Fitting a minibinder to PhnG

The surface in play on PhnG, a bacterial protein of the phosphonate C-P lyase system, spans several strands and their neighboring helices, with hydrophobic side chains scattered among charged ones. A 94-residue minibinder covers it with a helix, strands and long loops. All structures and binding outcomes here come from computation, and none has been measured.

Target sequence: MSEIKIEHLSVLARVPPAEIKAFVEELIPALEPIEVLVNRTGLAMLPMEEQVKGTTFYLGEVLLAEAHVRAAGSEGYAACLGRDLEQALAIALLDAAQRGQVETDAIIDFVHLHAANQQAEDEALLRAVAATRVELETFGTVVRELGDL

Starting binder: MTKLELIVKKARKRLGLDPDDEEEEEIDYEYISASSEVSEEDDDDYRELEIELRLSGWLVVIIIEITPDSIKIYIKVYDKDDDEDSPPIAVFAR

Folding the sequences together gives this model.
């Protein structure tokens, strides 16, 4: 029962952080007691090993926000890009809720609502592209052709 | 103030961190491995980097996809008792 459906993860990854926070905010009473073991930001160095000589070098740094909790009788963890400590905490609590099987129906309903919203948004984008009948120009993002619209 | 905001502030004070300073902390991580590859035969501009780290005991895999038009970074987190064959939690940012 520790399996997380892959479809759920792909939906949740597209949900704006503010909406995840609002959803988890309502779950908090059911997840108590909550113990926060880690909630911090920081830089993770990105080491690489040069293949010819085996020498380590650094490609850069990634800013992360991290949360580790005990909640819902379980544990939860999140690491998020950026410095949003509340986002990291919310996702860690959601992880703990899923593992502890607390508020499962609410989580499923949340995922299904956002899956439907994402599908509607995707369909609306496809209609807007088709209505223009002009080649889309890309600027710093990749718009994949979806075939004939 | 939301409950999430209150929990963050109280937890950070208890942990000895500045509740209002969300930056300038160093994360000490346990390095496991890193790799890179060019996955397109005729496209020198596509590269994928994969970094495996141990953060707070958790296995964290950072994946960086680099194309001429974008850089996409996403993170897969695995349970302390699981491996990469198990479902991860993925956080995707662009």
């Amino acid at each position: 029962m520790s399996e997380i459906k892959i479809e759920h993860l792909s939906v949740l990854a597209r949900v704006p952080p503010a909406e995840i926070k609002a959803f988890v905010e309502e779950l908090i009473p059911a997840l108590e007691p909550i113990e926060v073991l880690v909630n911090r930001t920081g830089l993770a160095m990105l080491p690489m090993e040069e293949q010819v000589k085996g020498t380590t070098f650094y490609l850069g740094e990634v800013l992360l926000a991290e949360a580790h909790v005990r909640a819902a009788g379980s544990e939860g963890y999140a690491a998020c890009l950026g410095r949003d400590l509340e986002q990291a905490l919310a996702i860690a609590l959601l992880d703990a809720a899923q593992r502890g099987q607390v508020e499962t129906d609410a989580i499923i309903d949340f995922v299904h609502l956002h899956a439907a919203n994402q599908q509607a948004e995707d369909e609306a984008l496809l209609r807007a592209v088709a209505a223009t009948r002009v080649e889309l120009e890309t600027f710093g993002t990749v718009v994949r052709e979806l075939g004939d619209l | 103030m939301t409950k999430l905001e209150l929990i963050v502030k109280k937890a950070r004070k208890r942990l000895g961190l500045d509740p209002d300073d969300e930056e300038e902390e160093e994360i000490d991580y346990e390095y496991i491995s890193a790799s890179s590859e060019v996955s397109e035969e005729d496209d020198d501009d596509y590269r994928e980097l994969e970094i495996e780290l141990r953060l707070s005991g958790w296995l964290v895999v950072i994946i960086i996809e680099i194309t001429p038009d974008s850089i996409k970074i996403y993170i897969k987190v695995y349970d302390k008792d699981d491996d990469e064959d198990s479902p991860p939690i993925a956080v995707f940012a662009r």

Each mutant is built from the parent sequence, meaning the best design so far, and compared with it. Mutations are always in the binder.

Problem: Does S56→Y, in a binder loop, leave the target bound more firmly than the parent sequence does?

Solution: No, less firmly, the model predicts. Serine hydrogen-bonds to the target's E66. With tyrosine, no reliable binding arrangement emerges, so there are no new contacts to read. The ring may be too bulky here.

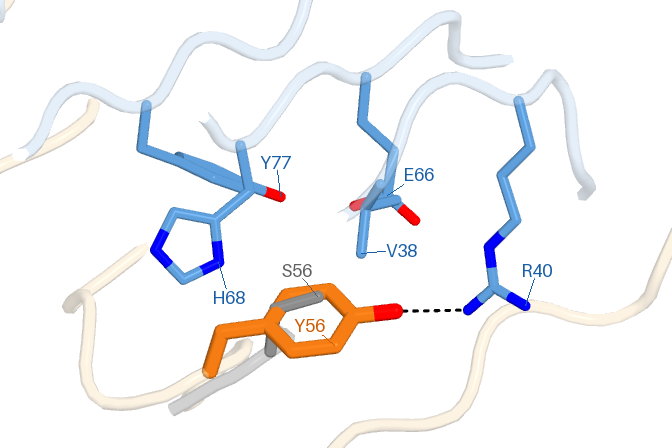
S56→Y near the target's E66, H68 and Y77, with the old side chain gray, the new one orange and target residues blue. Throughout, dashed lines are the polar contacts of just the one model drawn; the discussion ignores those that don't recur across predictions.

Problem: Is a mutant combining E24→D, W58→Y and I75→V likely to gain or lose affinity?

Solution: Likely to gain. On the binder's third strand, tyrosine keeps tryptophan's packing against the target's H68 and Y77. On the fourth, valine retains target L81 but gives up A79 and C80, while the loop aspartate just grazes target T41. Binder S56 also picks up target Y77, and binder P87 reaches target I6. Smaller side chains may let the surfaces settle together, though no single mutation can take the credit. All three enter the parent sequence.

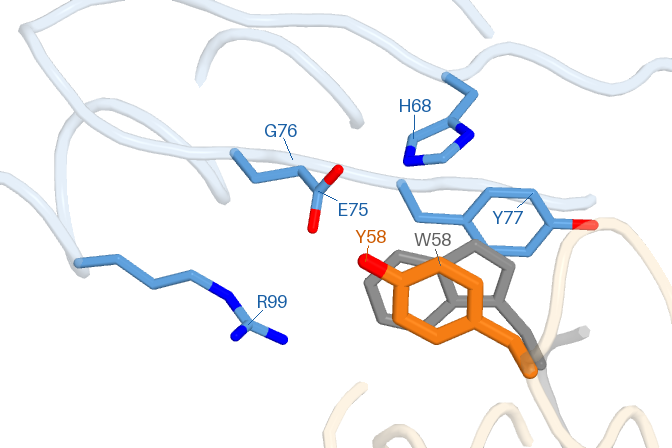
W58→Y beside the target's H68 and Y77.

Problem: Should the loop mutation Y31→E be avoided?

Solution: No, it boosts predicted binding. Tyrosine rests on the target's P47, whereas glutamate finds no stable partner in this model. Nearby, binder I27 leaves target G42, while binder Y29 gains packing on target G42 and L64 and a backbone hydrogen bond with L43. Removing the ring plausibly lets the loop lie better along the target strand. E31 is carried forward.

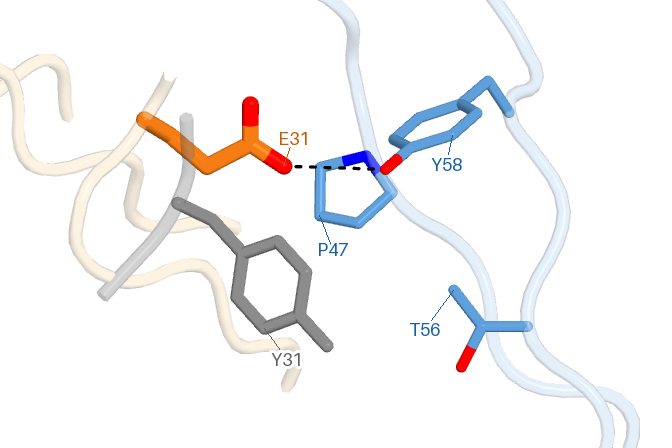
Y31→E near the target's P47.

Problem: What is the verdict on L55→F, in the binder's second strand: help, hindrance or neither?

Solution: A large hindrance to predicted binding. Phenylalanine keeps leucine's contact with the target's E66 and adds Y77, but the binder shifts, and its I27 and Y29 lose their backbone hydrogen bonds to target L43. Accommodating the rigid ring seems to cost more than the added contact returns.

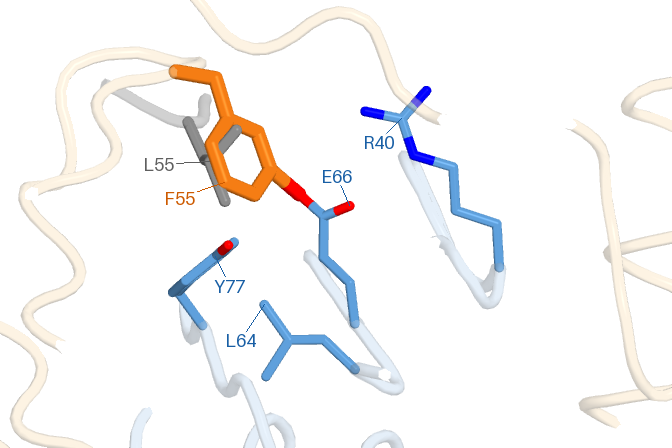
L55→F among the target's R40, L64, E66 and Y77.

Problem: Does the loop mutation Y29→N compromise recognition of the target?

Solution: Yes, in the prediction it does. Tyrosine lies against the target's G42, L43, L64 and E66, and hydrogen-bonds to the backbone at G42 and L43. Asparagine holds none of this steadily, and binder I62 loses target L64 too. The broad ring probably anchors the loop in a way a short amide cannot.

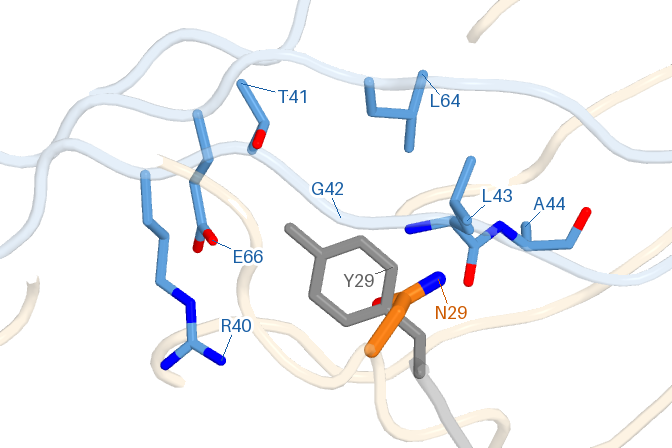
Y29→N beside the target's G42, L43, L64 and E66.

Problem: I'm curious whether I73→F, on the fourth strand, gives a firmer hold than the parent sequence.

Solution: No, the computed hold is weaker. Both side chains pack on the target's L81. Binder R94 gains a hydrogen bond to the L81 backbone, but binder I64 loses target L46. The larger ring may disturb neighboring hydrophobic packing.

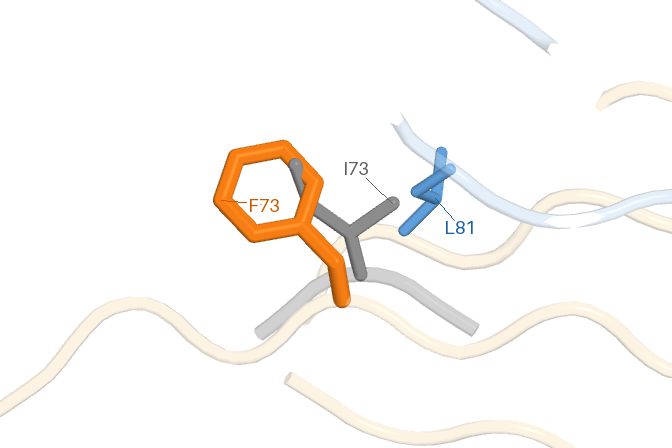
I73→F against the target's L81.

Problem: Assess whether L17→V, I62→F and I89→V together gain or lose affinity.

Solution: They are likely to lose it. In the loops, V17 drops leucine's faint contact with the target's N39 and R40, while V89 sits against target R99. On the third strand, F62 adds target L46 to isoleucine's partners, V62 and L64. The binder shifts, however, and its Y29 loses target G42, L64 and the backbone bond to L43. That may explain the decline, but it cannot be pinned on one mutation.

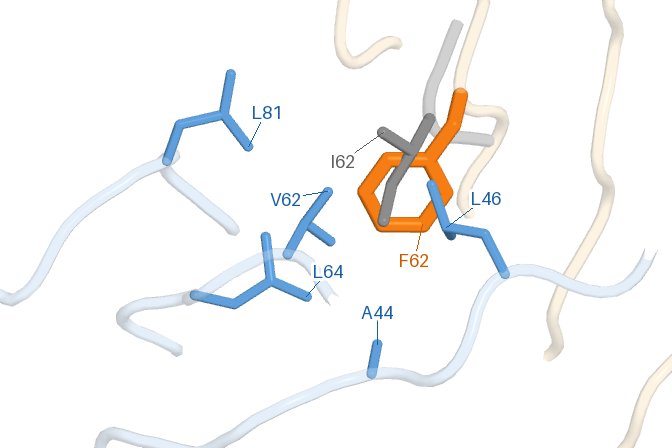
I62→F among the target's L46, V62 and L64.

Problem: Should the combination of L53→K, I89→Q and A90→F be avoided?

Solution: Yes, modelled binding drops. The original residues only brush the target. Lysine, on the second strand, now hydrogen-bonds to the backbone of target M45. In the late loop, glutamine hydrogen-bonds to target D95 and R99, and phenylalanine packs on target L9, I91 and D95. Yet binder Y29 loses target G42 and its backbone bond to L43, and binder S56 loses target H68. The new contacts apparently fail to repay those losses, whichever mutation causes them.

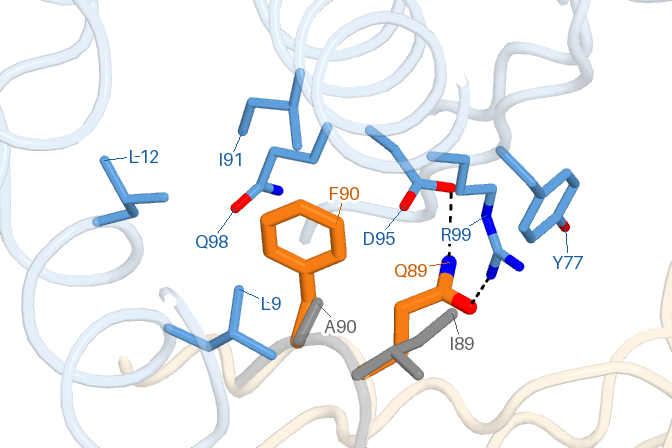
I89→Q and A90→F near the target's L9, I91, D95 and R99.

Problem: Is the loop mutation D85→I a help, a hindrance or neither?

Solution: A help, by the model's account. Aspartate has no lasting contact, whereas isoleucine packs against the target's D95. Binder E84 also gains target L9, and binder P87 gains target L12 and A13. Removing a negative charge near another may let this loop settle onto the target's helices. I85 joins the parent sequence.

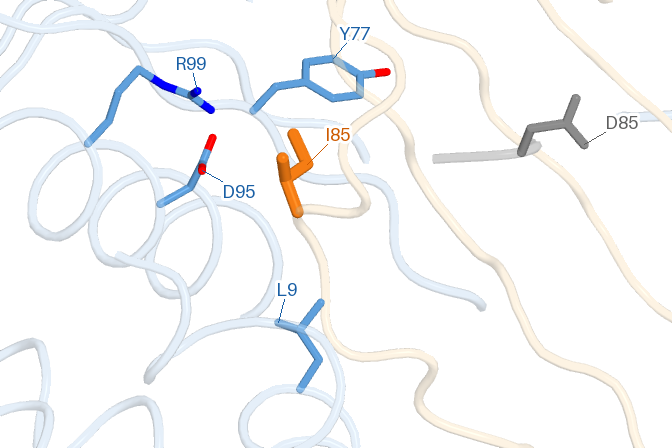
D85→I near the target's L9, D95 and R99, with the old binder laid onto the new pose.

Problem: In this updated parent sequence, does S56→Y compromise recognition?

Solution: Yes, predicted recognition suffers badly. Serine now nestles against the target's H68 and Y77. Tyrosine keeps H68 but trades Y77 for V38, while binder E26 and Y29 lose their packing on target L43 and G42, respectively, and the Y29 backbone bond breaks. Tyrosine has fared poorly in both backgrounds, suggesting that room is limited.

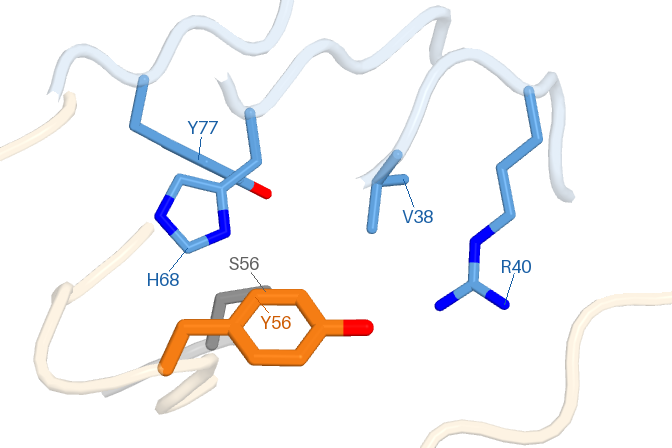
S56→Y among the target's V38, H68 and Y77.

Problem: Does L55→R, on the second strand, leave the target more firmly bound?

Solution: No, about as firmly, according to the model. Arginine turns leucine's packing on the target's E66 into a salt bridge, but approaches the like-charged target R40. Binder E23 gains a salt bridge to target R83, while binder E26 and I27 lose contacts with target L43. These effects may cancel. A flexible chain seems to fit where phenylalanine's ring does not. The parent sequence keeps leucine.

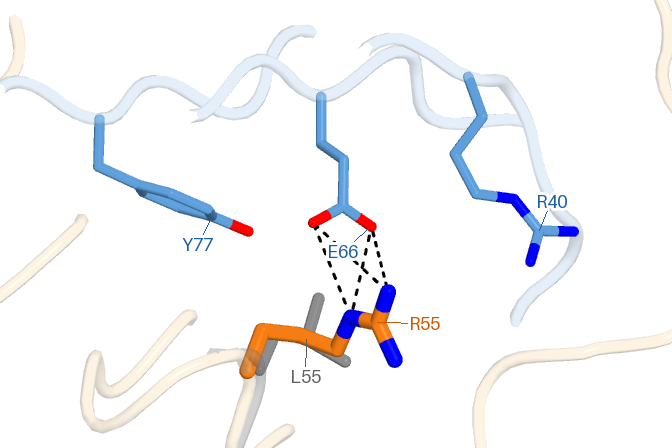
L55→R near the target's R40 and E66.

Problem: Is I62→M, on the third strand, likely to gain or lose affinity?

Solution: Likely to lose a great deal. Methionine keeps the target's V62 but exchanges L64 for L46. Binder Y29 loses its hydrogen bonds to target L43 and E66, although binder E22 and D24 form new ones with target T41. Compact, branched isoleucine may support the packing around target L64 that Y29 shares. The earlier mutant containing F62 also unsettled Y29.

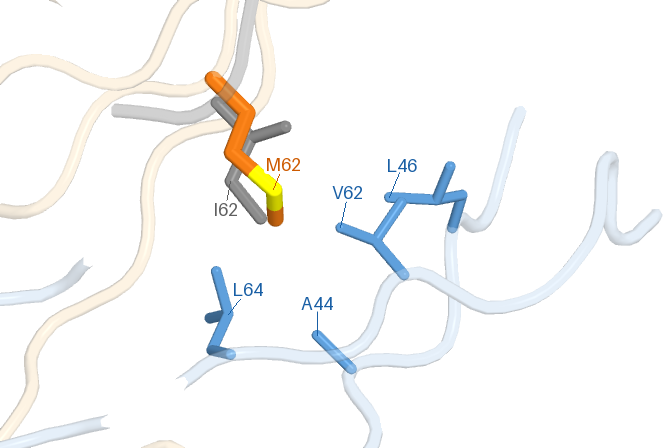
I62→M among the target's L46, V62 and L64.

Problem: Should the loop mutation E26→A be avoided?

Solution: Not necessarily, since it is predicted to be neutral. Alanine packs on the target's L43 as glutamate does, suggesting that this contact needs neither the charge nor the length. A salt bridge from binder E23 to target R83 and a hydrogen bond from binder S56 to target E66 appear without clear benefit. E26 stays.

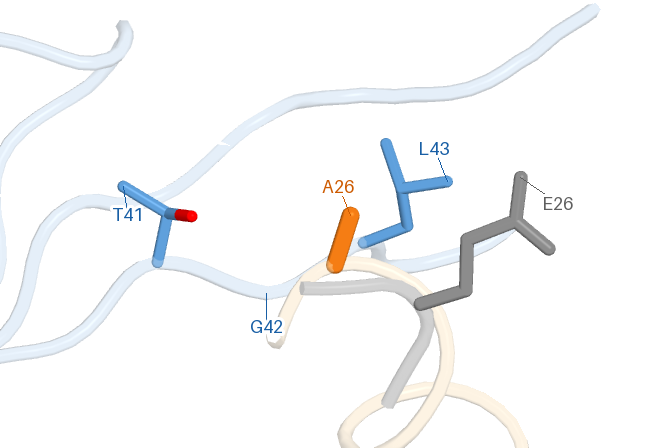
E26→A beside the target's L43.

Problem: What about I7→V, in the binder's helix: help, hindrance or neither?

Solution: A hindrance to computed binding. Isoleucine touches both I28 and L89 of the target, while valine, one carbon smaller, reaches only L89. That carbon probably helps fill the hydrophobic space between the two target helices.

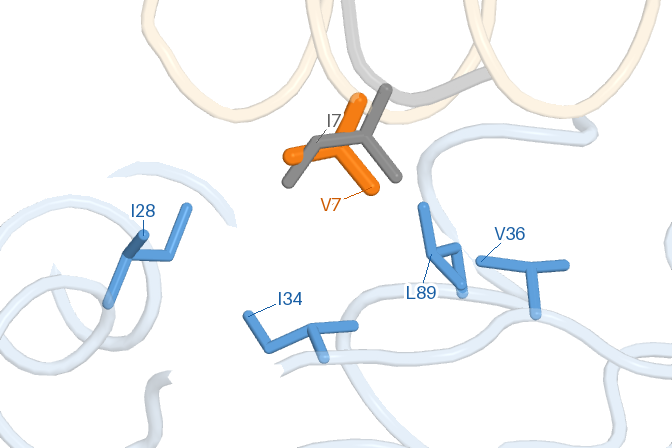
I7→V near the target's I28 and L89.

Problem: Does I64→W, on the third strand, compromise recognition?

Solution: No, predicted recognition is about the same. Tryptophan leaves isoleucine's partner, target L46, for target L59 and V62. Binder E22 and D24 gain hydrogen bonds to target T41, while binder V60 loses target Y77. One hydrophobic contact seems able to stand in for another here. The parent sequence keeps isoleucine.

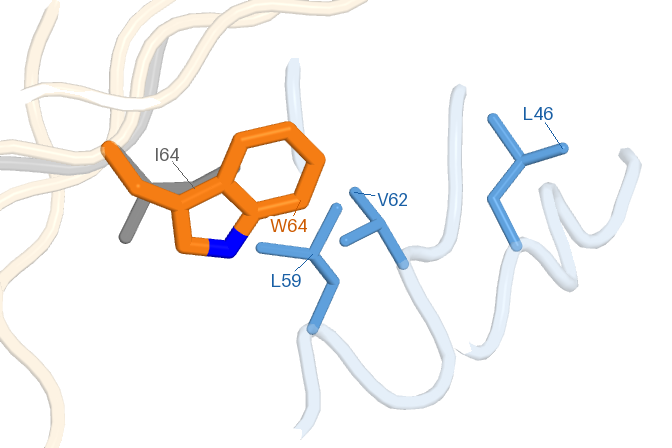
I64→W among the target's L46, L59 and V62.

Problem: I wonder whether V8→D, D24→L and E26→Q together hold the target more firmly.

Solution: No, far less firmly in the model. Helix residue V8 packs on the target's L85, E86 and L89, and aspartate gives that up while placing a negative charge near E86. Binder R12 also loses its hydrogen bond to the target's N39 backbone. In the loop, L24 merely skims target T41 and R83, and Q26 keeps target L43. Aspartate is the natural suspect, though it is never tested alone.

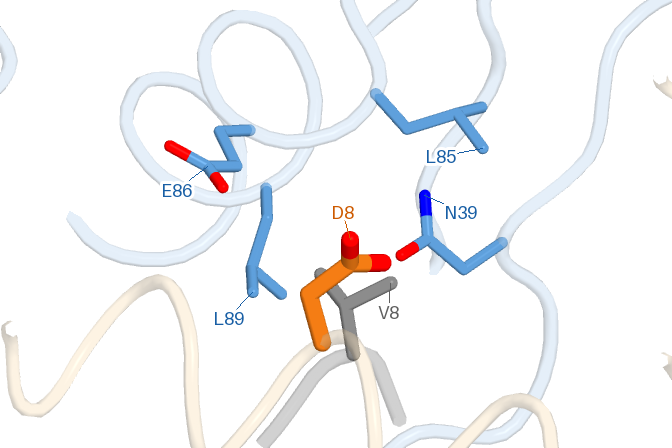
V8→D facing the target's L85, E86 and L89.

Problem: Assess whether the loop mutation E23→I gains or loses affinity.

Solution: Likely neither; affinity probably holds. Glutamate hardly reaches the target's R83, whereas isoleucine packs on target L43 and L63. Binder Y29 meanwhile loses its packing on target G42 and L43, along with its backbone bond. The new hydrophobic contact may offset that loss. E23 stays.

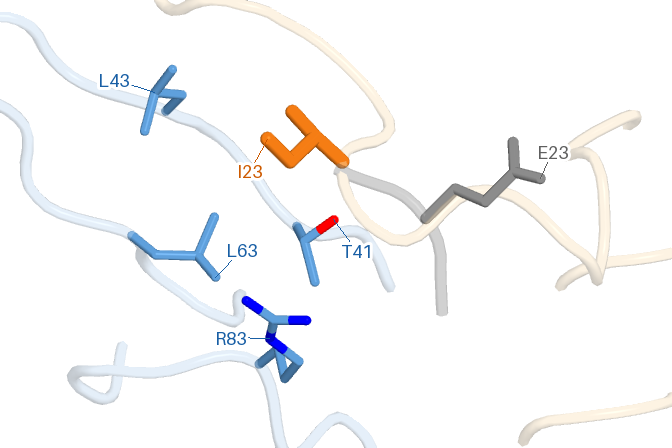
E23→I near the target's L43, L63 and R83.

The best design overall carries E24→D, Y31→E, W58→Y, I75→V and D85→I. Its modelled interface is confident, and its predicted binding is far better than the starting binder's.

Final binder: MTKLELIVKKARKRLGLDPDDEEDEEIDYEEISASSEVSEEDDDDYRELEIELRLSGYLVVIIIEITPDSIKIYVKVYDKDDDEISPPIAVFAR

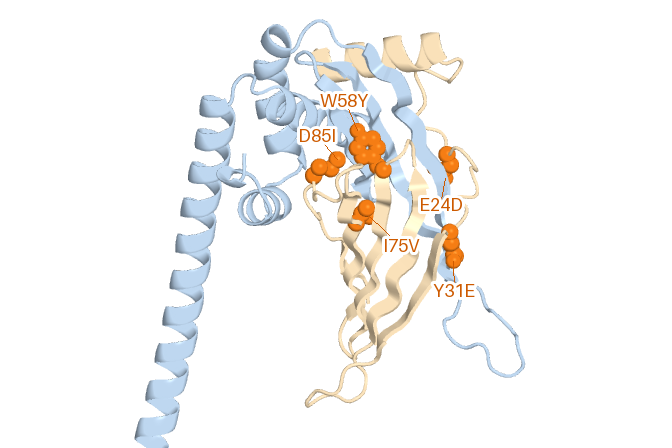
The whole final complex, with the target pale blue, the binder pale orange and side chains that differ from the start as orange spheres.

So what does PhnG want? The predictions favor hydrophobic side chains on the binder's helix, with L4, I7 and V8 covering the patch around target I28, L85 and L89. Along the target's G42 and L43, they favor an aromatic Y29 and backbone hydrogen bonds from the binder's loop, with glutamate preferred to tyrosine at binder position 31. Over the sheet, they favor isoleucine at binder position 62 against target V62 and L64, isoleucine at 73 against target L81, and a small S56 beside aromatic Y58 at target H68 and Y77. Near target D95, isoleucine does better than aspartate at binder position 85.

Binder positions 23, 26 and 64 tolerate the replacements tried singly, and 55 accepts arginine. The predictions argue against shortening I7, replacing Y29 with asparagine or I62 with methionine, adding rings at binder positions 55, 56 or 73, and probably placing an acid at position 8, opposite target E86. Extra contacts seldom pay in these models when they come at the expense of Y29's seat on the target strand.